The target is the GG-type lectin domain of human protein FAM3C.

Target sequence: KHFAFKMASGAANVVGPKICLEDNVLMSGVKNNVGRGINVALANGKTGEVLDTKYFDMWGGDVAPFIEFLKAIQDGTIVLMGTYDDGATKLNDEARRLIADLGSTSITNLGFRDNWVFCGGKGIKTKSPFEQHIKNNKDTNKYEGWPEVVEMEGCIPQK

Starting minibinder: GHYNLFKISESFYDRLEDAVYEYIENGGDDPDDYFDSKEDVIDFGLEYGLDLDNFDSDQDYYEYVMAMFEFYFDILFDQ

The two are predicted to dock like this:
Amino acid sequence: KHFAFKMASGAANVVGPKICLEDNVLMSGVKNNVGRGINVALANGKTGEVLDTKYFDMWGGDVAPFIEFLKAIQDGTIVLMGTYDDGATKLNDEARRLIADLGSTSITNLGFRDNWVFCGGKGIKTKSPFEQHIKNNKDTNKYEGWPEVVEMEGCIPQK
Amino acid sequence: GHYNLFKISESFYDRLEDAVYEYIENGGDDPDDYFDSKEDVIDFGLEYGLDLDNFDSDQDYYEYVMAMFEFYFDILFDQ
Repeated sequence: KHFAFKMASGAANVVGPKICLEDNVLMSGVKNNVGRGINVALANGKTGEVLDTKYFDMWGGDVAPFIEFLKAIQDGTIVLMGTYDDGATKLNDEARRLIADLGSTSITNLGFRDNWVFCGGKGIKTKSPFEQHIKNNKDTNKYEGWPEVVEMEGCIPQK
Repeated sequence: GHYNLFKISESFYDRLEDAVYEYIENGGDDPDDYFDSKEDVIDFGLEYGLDLDNFDSDQDYYEYVMAMFEFYFDILFDQ
């Protein structure tokens, strides 16, 4: 058995990200639970039960609450993340290391206004194949100052 | 918007899960030992519907299939 997910980063600073697990929208602009920075949904890896949804403003906010949140994630949790606007300005090395430990390869290179979506897990020993990263680049950006939306879908095995 | 250029079929995920479970049941404890060669990894993906044309190279295809197998193994092995 496995859990199907679909997700998209935000579009510029206008349309928020969307994170879905199975037939349920966990985070979206319509649910009014997304925000600038990194948007996170947590689900139980055995049951698929949604444990939490939260966002952390990485342009104007404080990284410390985000680090505390990342440290509190229990082993066996599915972790889904997507950027909105800017996910990188307030990130520091500790936050990047904690996200890399969830299976991210791209987090070390996440920059100002990059679009990024990722699905990983707390306690895994490998890198996740579920990660897409589009760099902010004035020559390729679809919007003035932001890259195009990145979308991803896949299936995660049930523990 | 920019999107993953391909959608991976449900059958690929089902077959991946089945292969990992069978390996574990037969005593497998290292996902890097399941395949005998790079060609076997590529053949695995092709047999179960992962389209080679969506990848820039055989090496990229190989790495993706291995990353998927390793990820599935990691999650399922501790069951």

All structures and binding outcomes described here were computed, and none was measured in an experiment.

## Mutant 1: Tyr64→Trp + Met68→Ala

In helix 3 of the starting binder, Tyr64 grazed target Pro129, while Met68 lay against Pro129 and Phe130 in the same target loop. The mutant was a better predicted binder and became the best design so far. Trp64 rested on Pro129 and hydrogen-bonded to its backbone, and Ala68 touched Pro129 alone. An indole offers both a broad face for a proline ring and an NH for a carbonyl, and the small alanine may have let it approach. Neither change was tested alone.

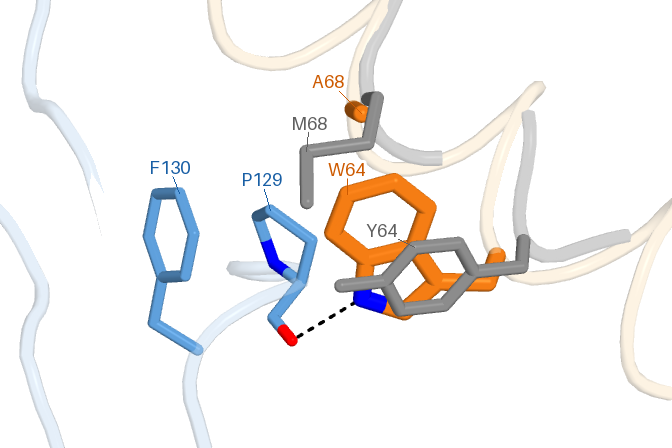
Tyr64→Trp + Met68→Ala beside target Pro129 and Phe130, with old side chains in gray, new ones in orange and target residues in blue. Here and below, any dashes link polar atoms that lie close in one sampled model; the discussion ignores those that don't recur across predictions.

## Mutant 2: Ala68→Trp

The new Ala68, in contact with target Pro129, was enlarged to tryptophan. The predicted loss was large, and alanine stayed. Trp68 reached target Phe130 as well, but binder Trp64 lost its hydrogen bond to Pro129. The second indole probably crowded the first.

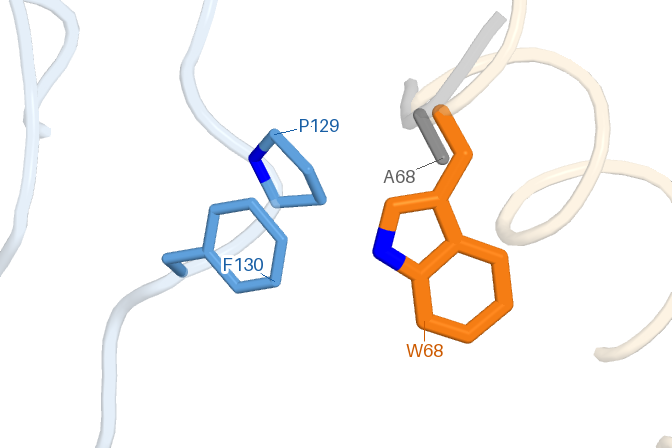
Ala68→Trp beside target Pro129 and Phe130.

## Mutant 3: Glu10→Arg

Glu10, in helix 1, lay against target His2 and Cys155. Reversing its charge made no appreciable difference by the score, and the change was not kept. Arg10 retained both contacts and formed a salt bridge with target Glu22, while binder Glu17 lost its hydrogen bond to the backbone of target Lys1. These effects may have cancelled.

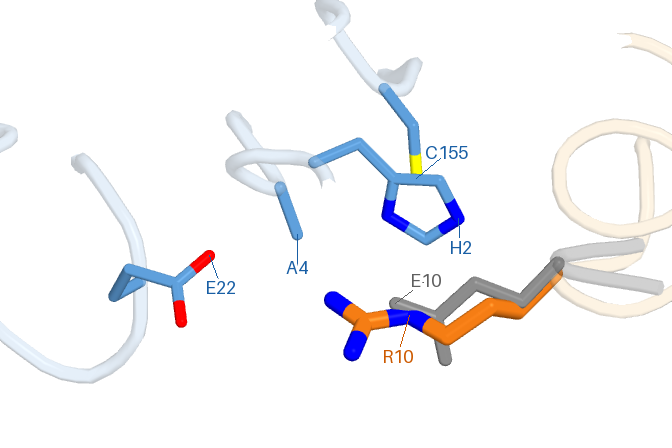
Glu10→Arg with target His2, Ala4, Glu22 and Cys155.

## Mutant 4: Tyr72→Phe + Asp74→Trp + Leu76→Gln

In helix 3, Tyr72 hydrogen-bonded to the backbone of target Cys155 and, like Leu76, touched target Pro157. Asp74 lay along target Ile124, Lys125 and Thr126, with a hydrogen bond to the Lys125 backbone. The mutant underperformed in silico and was set aside. All three new residues still met the target, but both hydrogen bonds were gone. Phenylalanine lacks the hydroxyl and tryptophan the carboxylate that had made them, which plausibly contributed, though the share of each change is unknown.

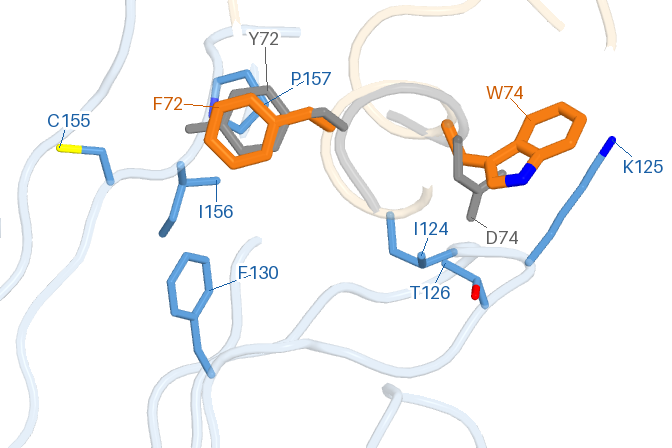
Tyr72→Phe + Asp74→Trp with target Lys125, Thr126, Phe130, Cys155 and Pro157.

## Mutant 5: Leu5→Lys + Glu10→Leu + Ala68→Ile

Leu5, in the binder's N-terminal loop, sat against target Phe130 and Met152. Glu10 touched target His2 and Cys155, and Ala68 touched target Pro129. This combination was a poorer predicted binder and was dropped. Lys5 only brushed target Gln132, Leu10 scarcely reached the former partners of Glu10, and Ile68 extended to target Phe130. A charge at a hydrophobic contact or added bulk at position 68 could each have been responsible.

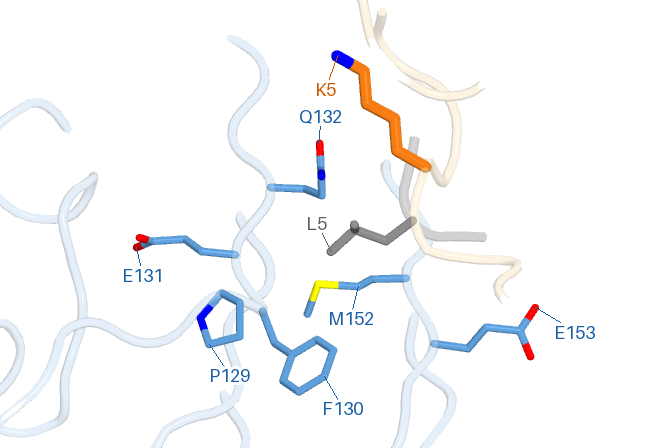
Leu5→Lys with target Phe130, Gln132, Met152 and Glu153.

## Mutant 6: Phe6→Ser + Asp74→Glu

Phe6, in the N-terminal loop, touched target Glu153, and Asp74 was hydrogen-bonded to the backbone of target Lys125. The mutant was about level in silico with the best design so far and was not adopted. Ser6 still met Glu153, while Glu74 lay on target Ile124 and Thr126 without the hydrogen bond. Neither the ring nor that bond appeared indispensable here.

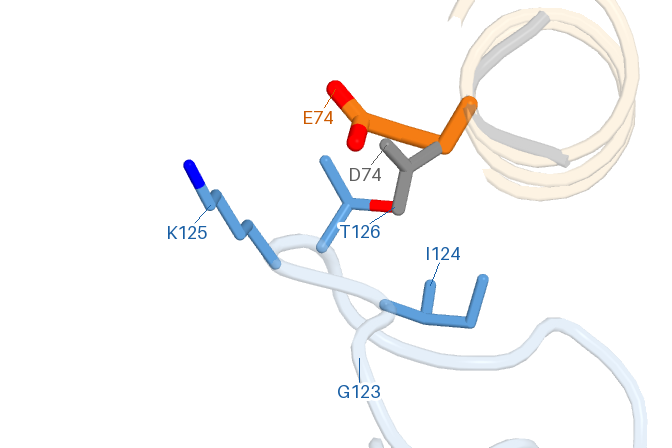
Asp74→Glu along target Gly123, Ile124, Lys125 and Thr126.

## Mutant 7: Glu10→Ile

Isoleucine replaced Glu10 beside target His2 and Cys155. There was no clear predicted gain or loss, and glutamate remained. Ile10 only skimmed target His2, Ala4 and Cys155, while binder Leu5 gained a main-chain hydrogen bond with target Glu153. The short, branched side chain seemingly found little surface to bury.

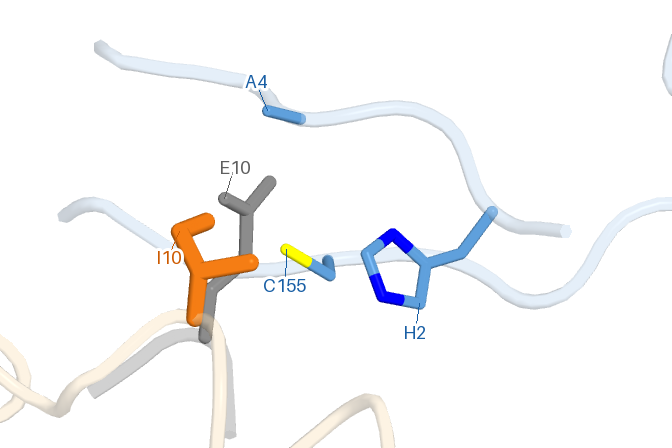
Glu10→Ile with target His2, Ala4 and Cys155.

## Mutant 8: Asp14→Ser + Glu70→Arg + Asp78→Asn

Asp14, in helix 1, hydrogen-bonded to target His2. In helix 3, Glu70 grazed target Thr126 and Asp78 formed a salt bridge with target Lys159. A slight predicted gain followed, and all three changes were carried forward. Ser14 and Arg70 made only glancing contacts and Asn78 no lasting one, but binder Glu10 and Glu17 both gained hydrogen bonds to target His2. Removing three carboxylates from a very acidic binder may have eased repulsion among those remaining, although no single change can be credited.

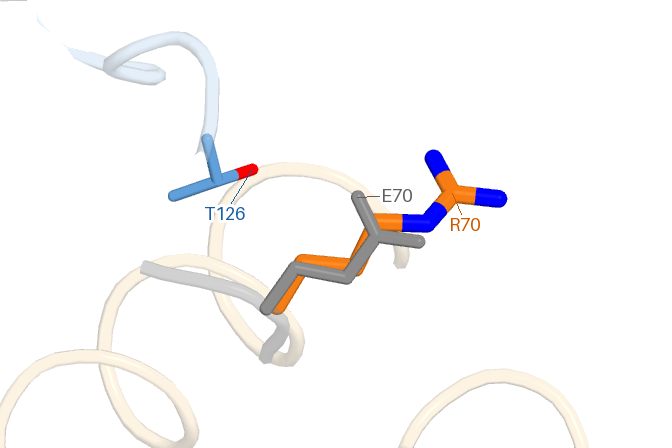
Glu70→Arg beside target Thr126.

## Mutant 9: Asn4→Gln

Asn4, in the N-terminal loop, lightly touched target Gln132 and Glu151. The mutant was a comparable predicted binder and was not kept. Gln4 had no persistent partner, which suggests that the amide side chain here contributed little.

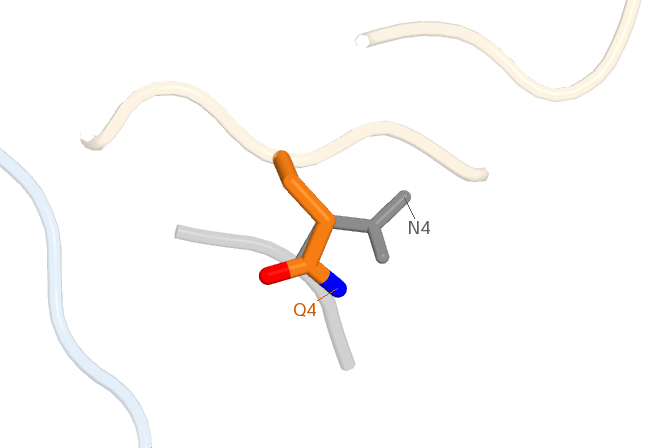
Asn4→Gln, with no target residue near enough to be drawn.

## Mutant 10: Asp74→Glu

Asp74, lying along target Ile124 to Thr126 and bonded to the Lys125 backbone, was now lengthened on its own. By the score the two designs were about equal, so aspartate stayed. Glu74 hydrogen-bonded to the backbones of both Lys125 and Thr126, while binder Glu10 and Glu17 lost their bonds to target His2. Either carboxylate apparently suited the main chain of this loop.

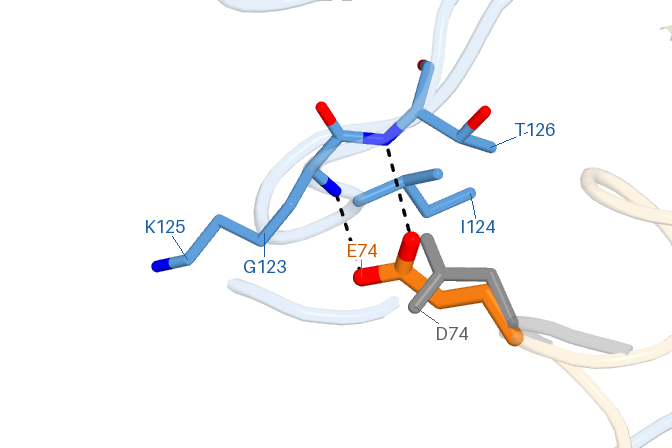
Asp74→Glu beside target Gly123, Ile124, Lys125 and Thr126.

## Mutant 11: Tyr21→Glu

Tyr21, in helix 1, made marginal contact with target Gln158. The mutant was slightly superior by the score and became the best design so far. Glu21 had no regular contact with the target, and nothing shifted elsewhere, so the contacts do not explain the gain.

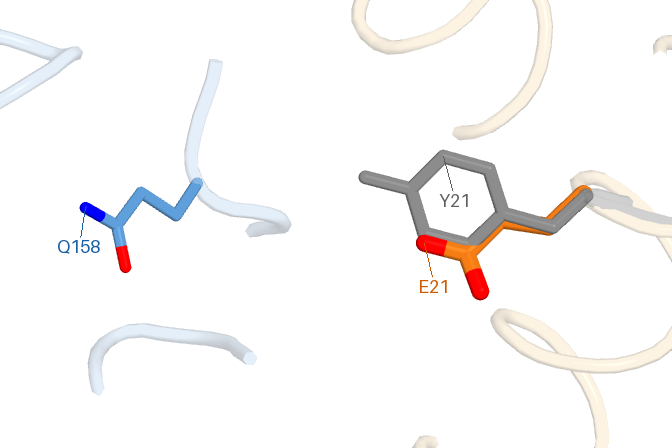
Tyr21→Glu near target Gln158.

## Mutant 12: Glu10→Ser + Arg70→Pro + Tyr72→Trp

Glu10 hydrogen-bonded to target His2, Arg70 leaned on target Thr126, and Tyr72 bonded to the backbone of target Cys155. The mutant underperformed severely in silico and was discarded. Ser10 lost touch with the target and Pro70 hardly reached it. Trp72 spread over target His2, Cys155, Ile156 and Pro157 but made no hydrogen bond. Proline, which has no backbone NH, may also have distorted helix 3, since binder Asp74 no longer lay against target Ile124 and Lys125. These effects cannot be separated.

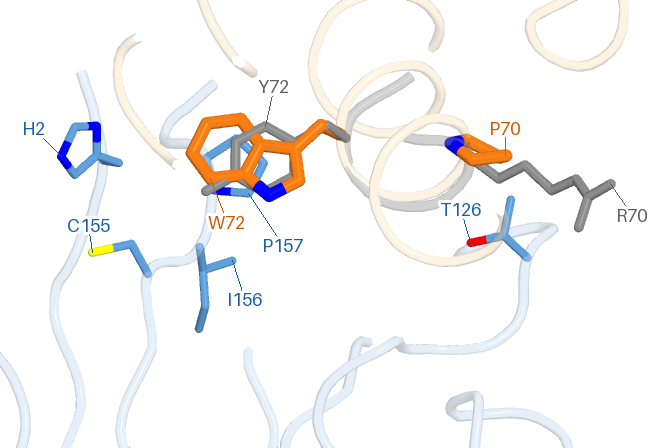
Arg70→Pro + Tyr72→Trp with target His2, Thr126, Cys155, Ile156 and Pro157.

## Mutant 13: Ile75→Tyr

Ile75, in helix 3, rested on target Pro157 and Lys159. Tyrosine gave a far poorer predicted binder, and isoleucine was retained. Tyr75 added contacts with target Ile124 and Ile156, yet binder Glu10 and Glu17 lost their hydrogen bonds to target His2. Mutant 10 had shed those bonds harmlessly, so a likelier cause is that the long, polar-tipped ring fitted this hydrophobic site badly.

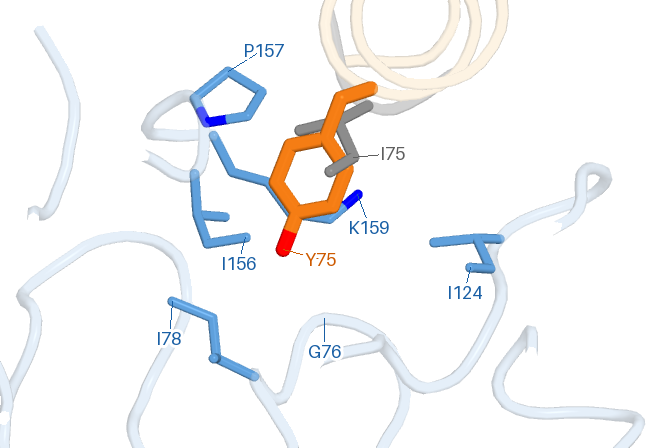
Ile75→Tyr among target Ile124, Ile156, Pro157 and Lys159.

## Mutant 14: Trp64→Gly + Gln79→Asp

Trp64 covered target Pro129 and bonded to its backbone, while the C-terminal Gln79 touched target Lys159. The pair brought a large predicted loss and was rejected. Gly64 made no stable contact, binder Ala68 also parted from Pro129, and Asp79 merely brushed target Lys125. Exchanging the indole for a residue that destabilizes helices was probably the main cost, although it was not tested alone.

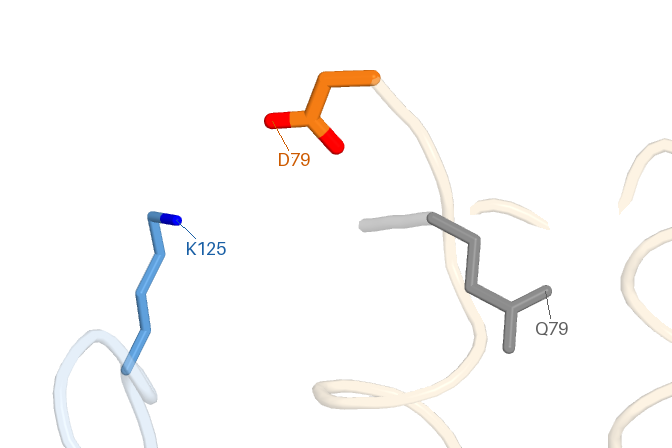
Gln79→Asp near target Lys125, with the old binder laid onto the new pose.

## Mutant 15: Phe77→Lys

Phe77, in helix 3, had no consistent contact with the target. Predicted binding was essentially unchanged with lysine, which was not carried forward. Lys77 found no partner either, so the position probably faced away from the interface.

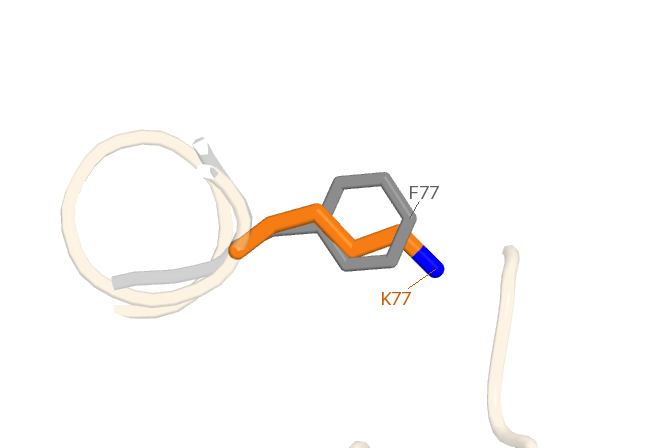
Phe77→Lys, with no target residue close enough to be drawn.

## Mutant 16: Glu10→Arg

The change from mutant 3 recurred, with Glu10 now hydrogen-bonded to target His2. The result was probably inferior by the score and was not kept. Arg10 only grazed target Ala4, Glu22 and Cys155, without the earlier salt bridge. It may have given up His2 for nothing in return, but mutant 15 lost that contact at no evident cost, so the explanation is tentative.

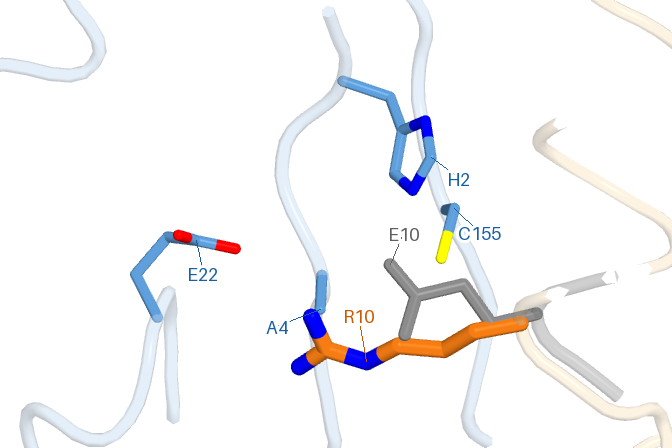
Glu10→Arg near target His2, Ala4, Glu22 and Cys155.

## Mutant 17: Leu5→Tyr

Leu5 now lay across Glu151 and Glu153 on a target strand. The mutant roughly matched the best design so far in silico, and leucine stayed. Tyr5 kept both contacts and hydrogen-bonded to Glu153. Such a bond may gain little in competition with water, and some packing was lost elsewhere.

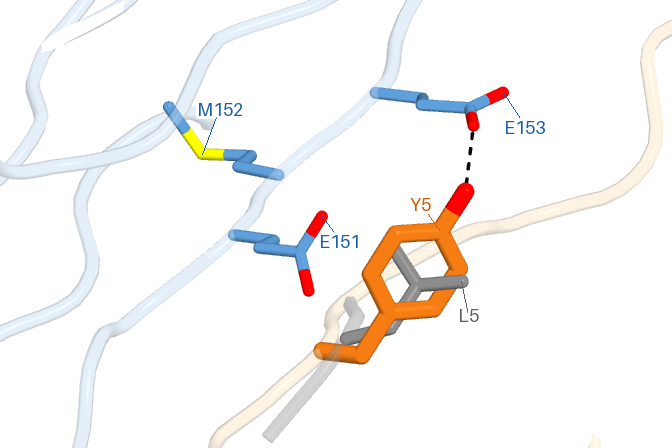
Leu5→Tyr along target Glu151, Met152 and Glu153.

## Mutant 18: Ala68→Trp

Ala68, still against target Pro129, was again replaced by tryptophan. The mutant was far inferior by the score and was dropped. Trp68 touched target Pro129 and Phe130, but the binder shifted on the target, and its Trp64 lost both its packing and its hydrogen bond at Pro129. As in mutant 2, bulk at position 68 seemed to unseat the neighbouring indole.

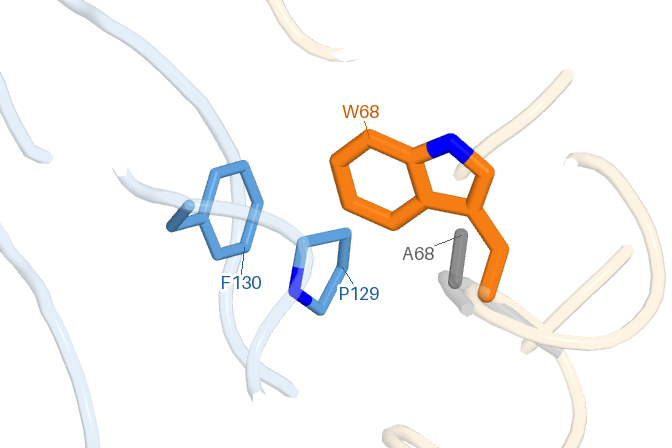
Ala68→Trp with target Pro129 and Phe130.

## The resulting design

Mutant 11 was the best overall and a far better predicted binder than the start, with a confidently modelled interface. It carried Asp14→Ser + Tyr21→Glu + Tyr64→Trp + Met68→Ala + Glu70→Arg + Asp78→Asn.

Final sequence: GHYNLFKISESFYSRLEDAVEEYIENGGDDPDDYFDSKEDVIDFGLEYGLDLDNFDSDQDYYEWVMAAFRFYFDILFNQ

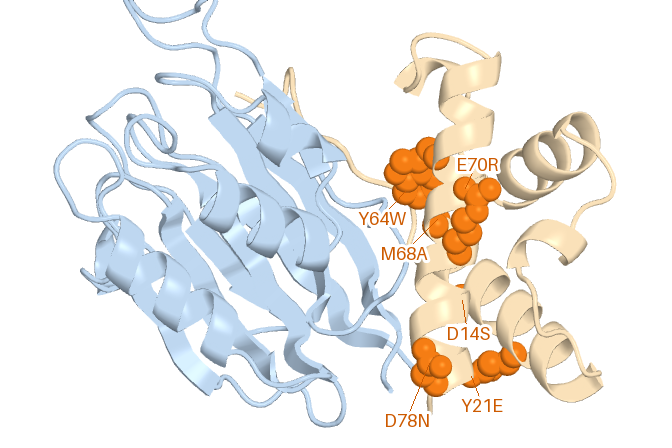
The whole final complex, with the target in pale blue, the binder in pale orange and side chains that differ from the start as orange spheres.

The predictions favor a binder whose helix 3 fits closely around target Pro129, with tryptophan at position 64 and a small residue such as alanine at 68. Further along, they favor tyrosine at 72 for the backbone of target Cys155, either carboxylate at 74 for the target loop around Lys125, and a compact aliphatic residue at 75 against target Pro157. Binder Phe71, never varied, spanned target Ile124, Pro129, Phe130, Ile156 and Pro157 in the model.

In helix 1, the likewise unvaried Tyr13 covered target Phe130, Gly154 and Cys155, while Glu10 and Glu17 made apparently dispensable hydrogen bonds to target His2. The N-terminal loop paired with target Glu151 and Glu153 through its backbone, which may explain why it tolerated several side-chain changes.

The predictions weigh most clearly against large aromatic residues at binder positions 68 and 75, even though these touched more of the target. On the weaker evidence of combined changes, they also disfavor lysine at 5, glycine at 64, proline at 70, tryptophan at 74 and loss of the hydroxyl at 72.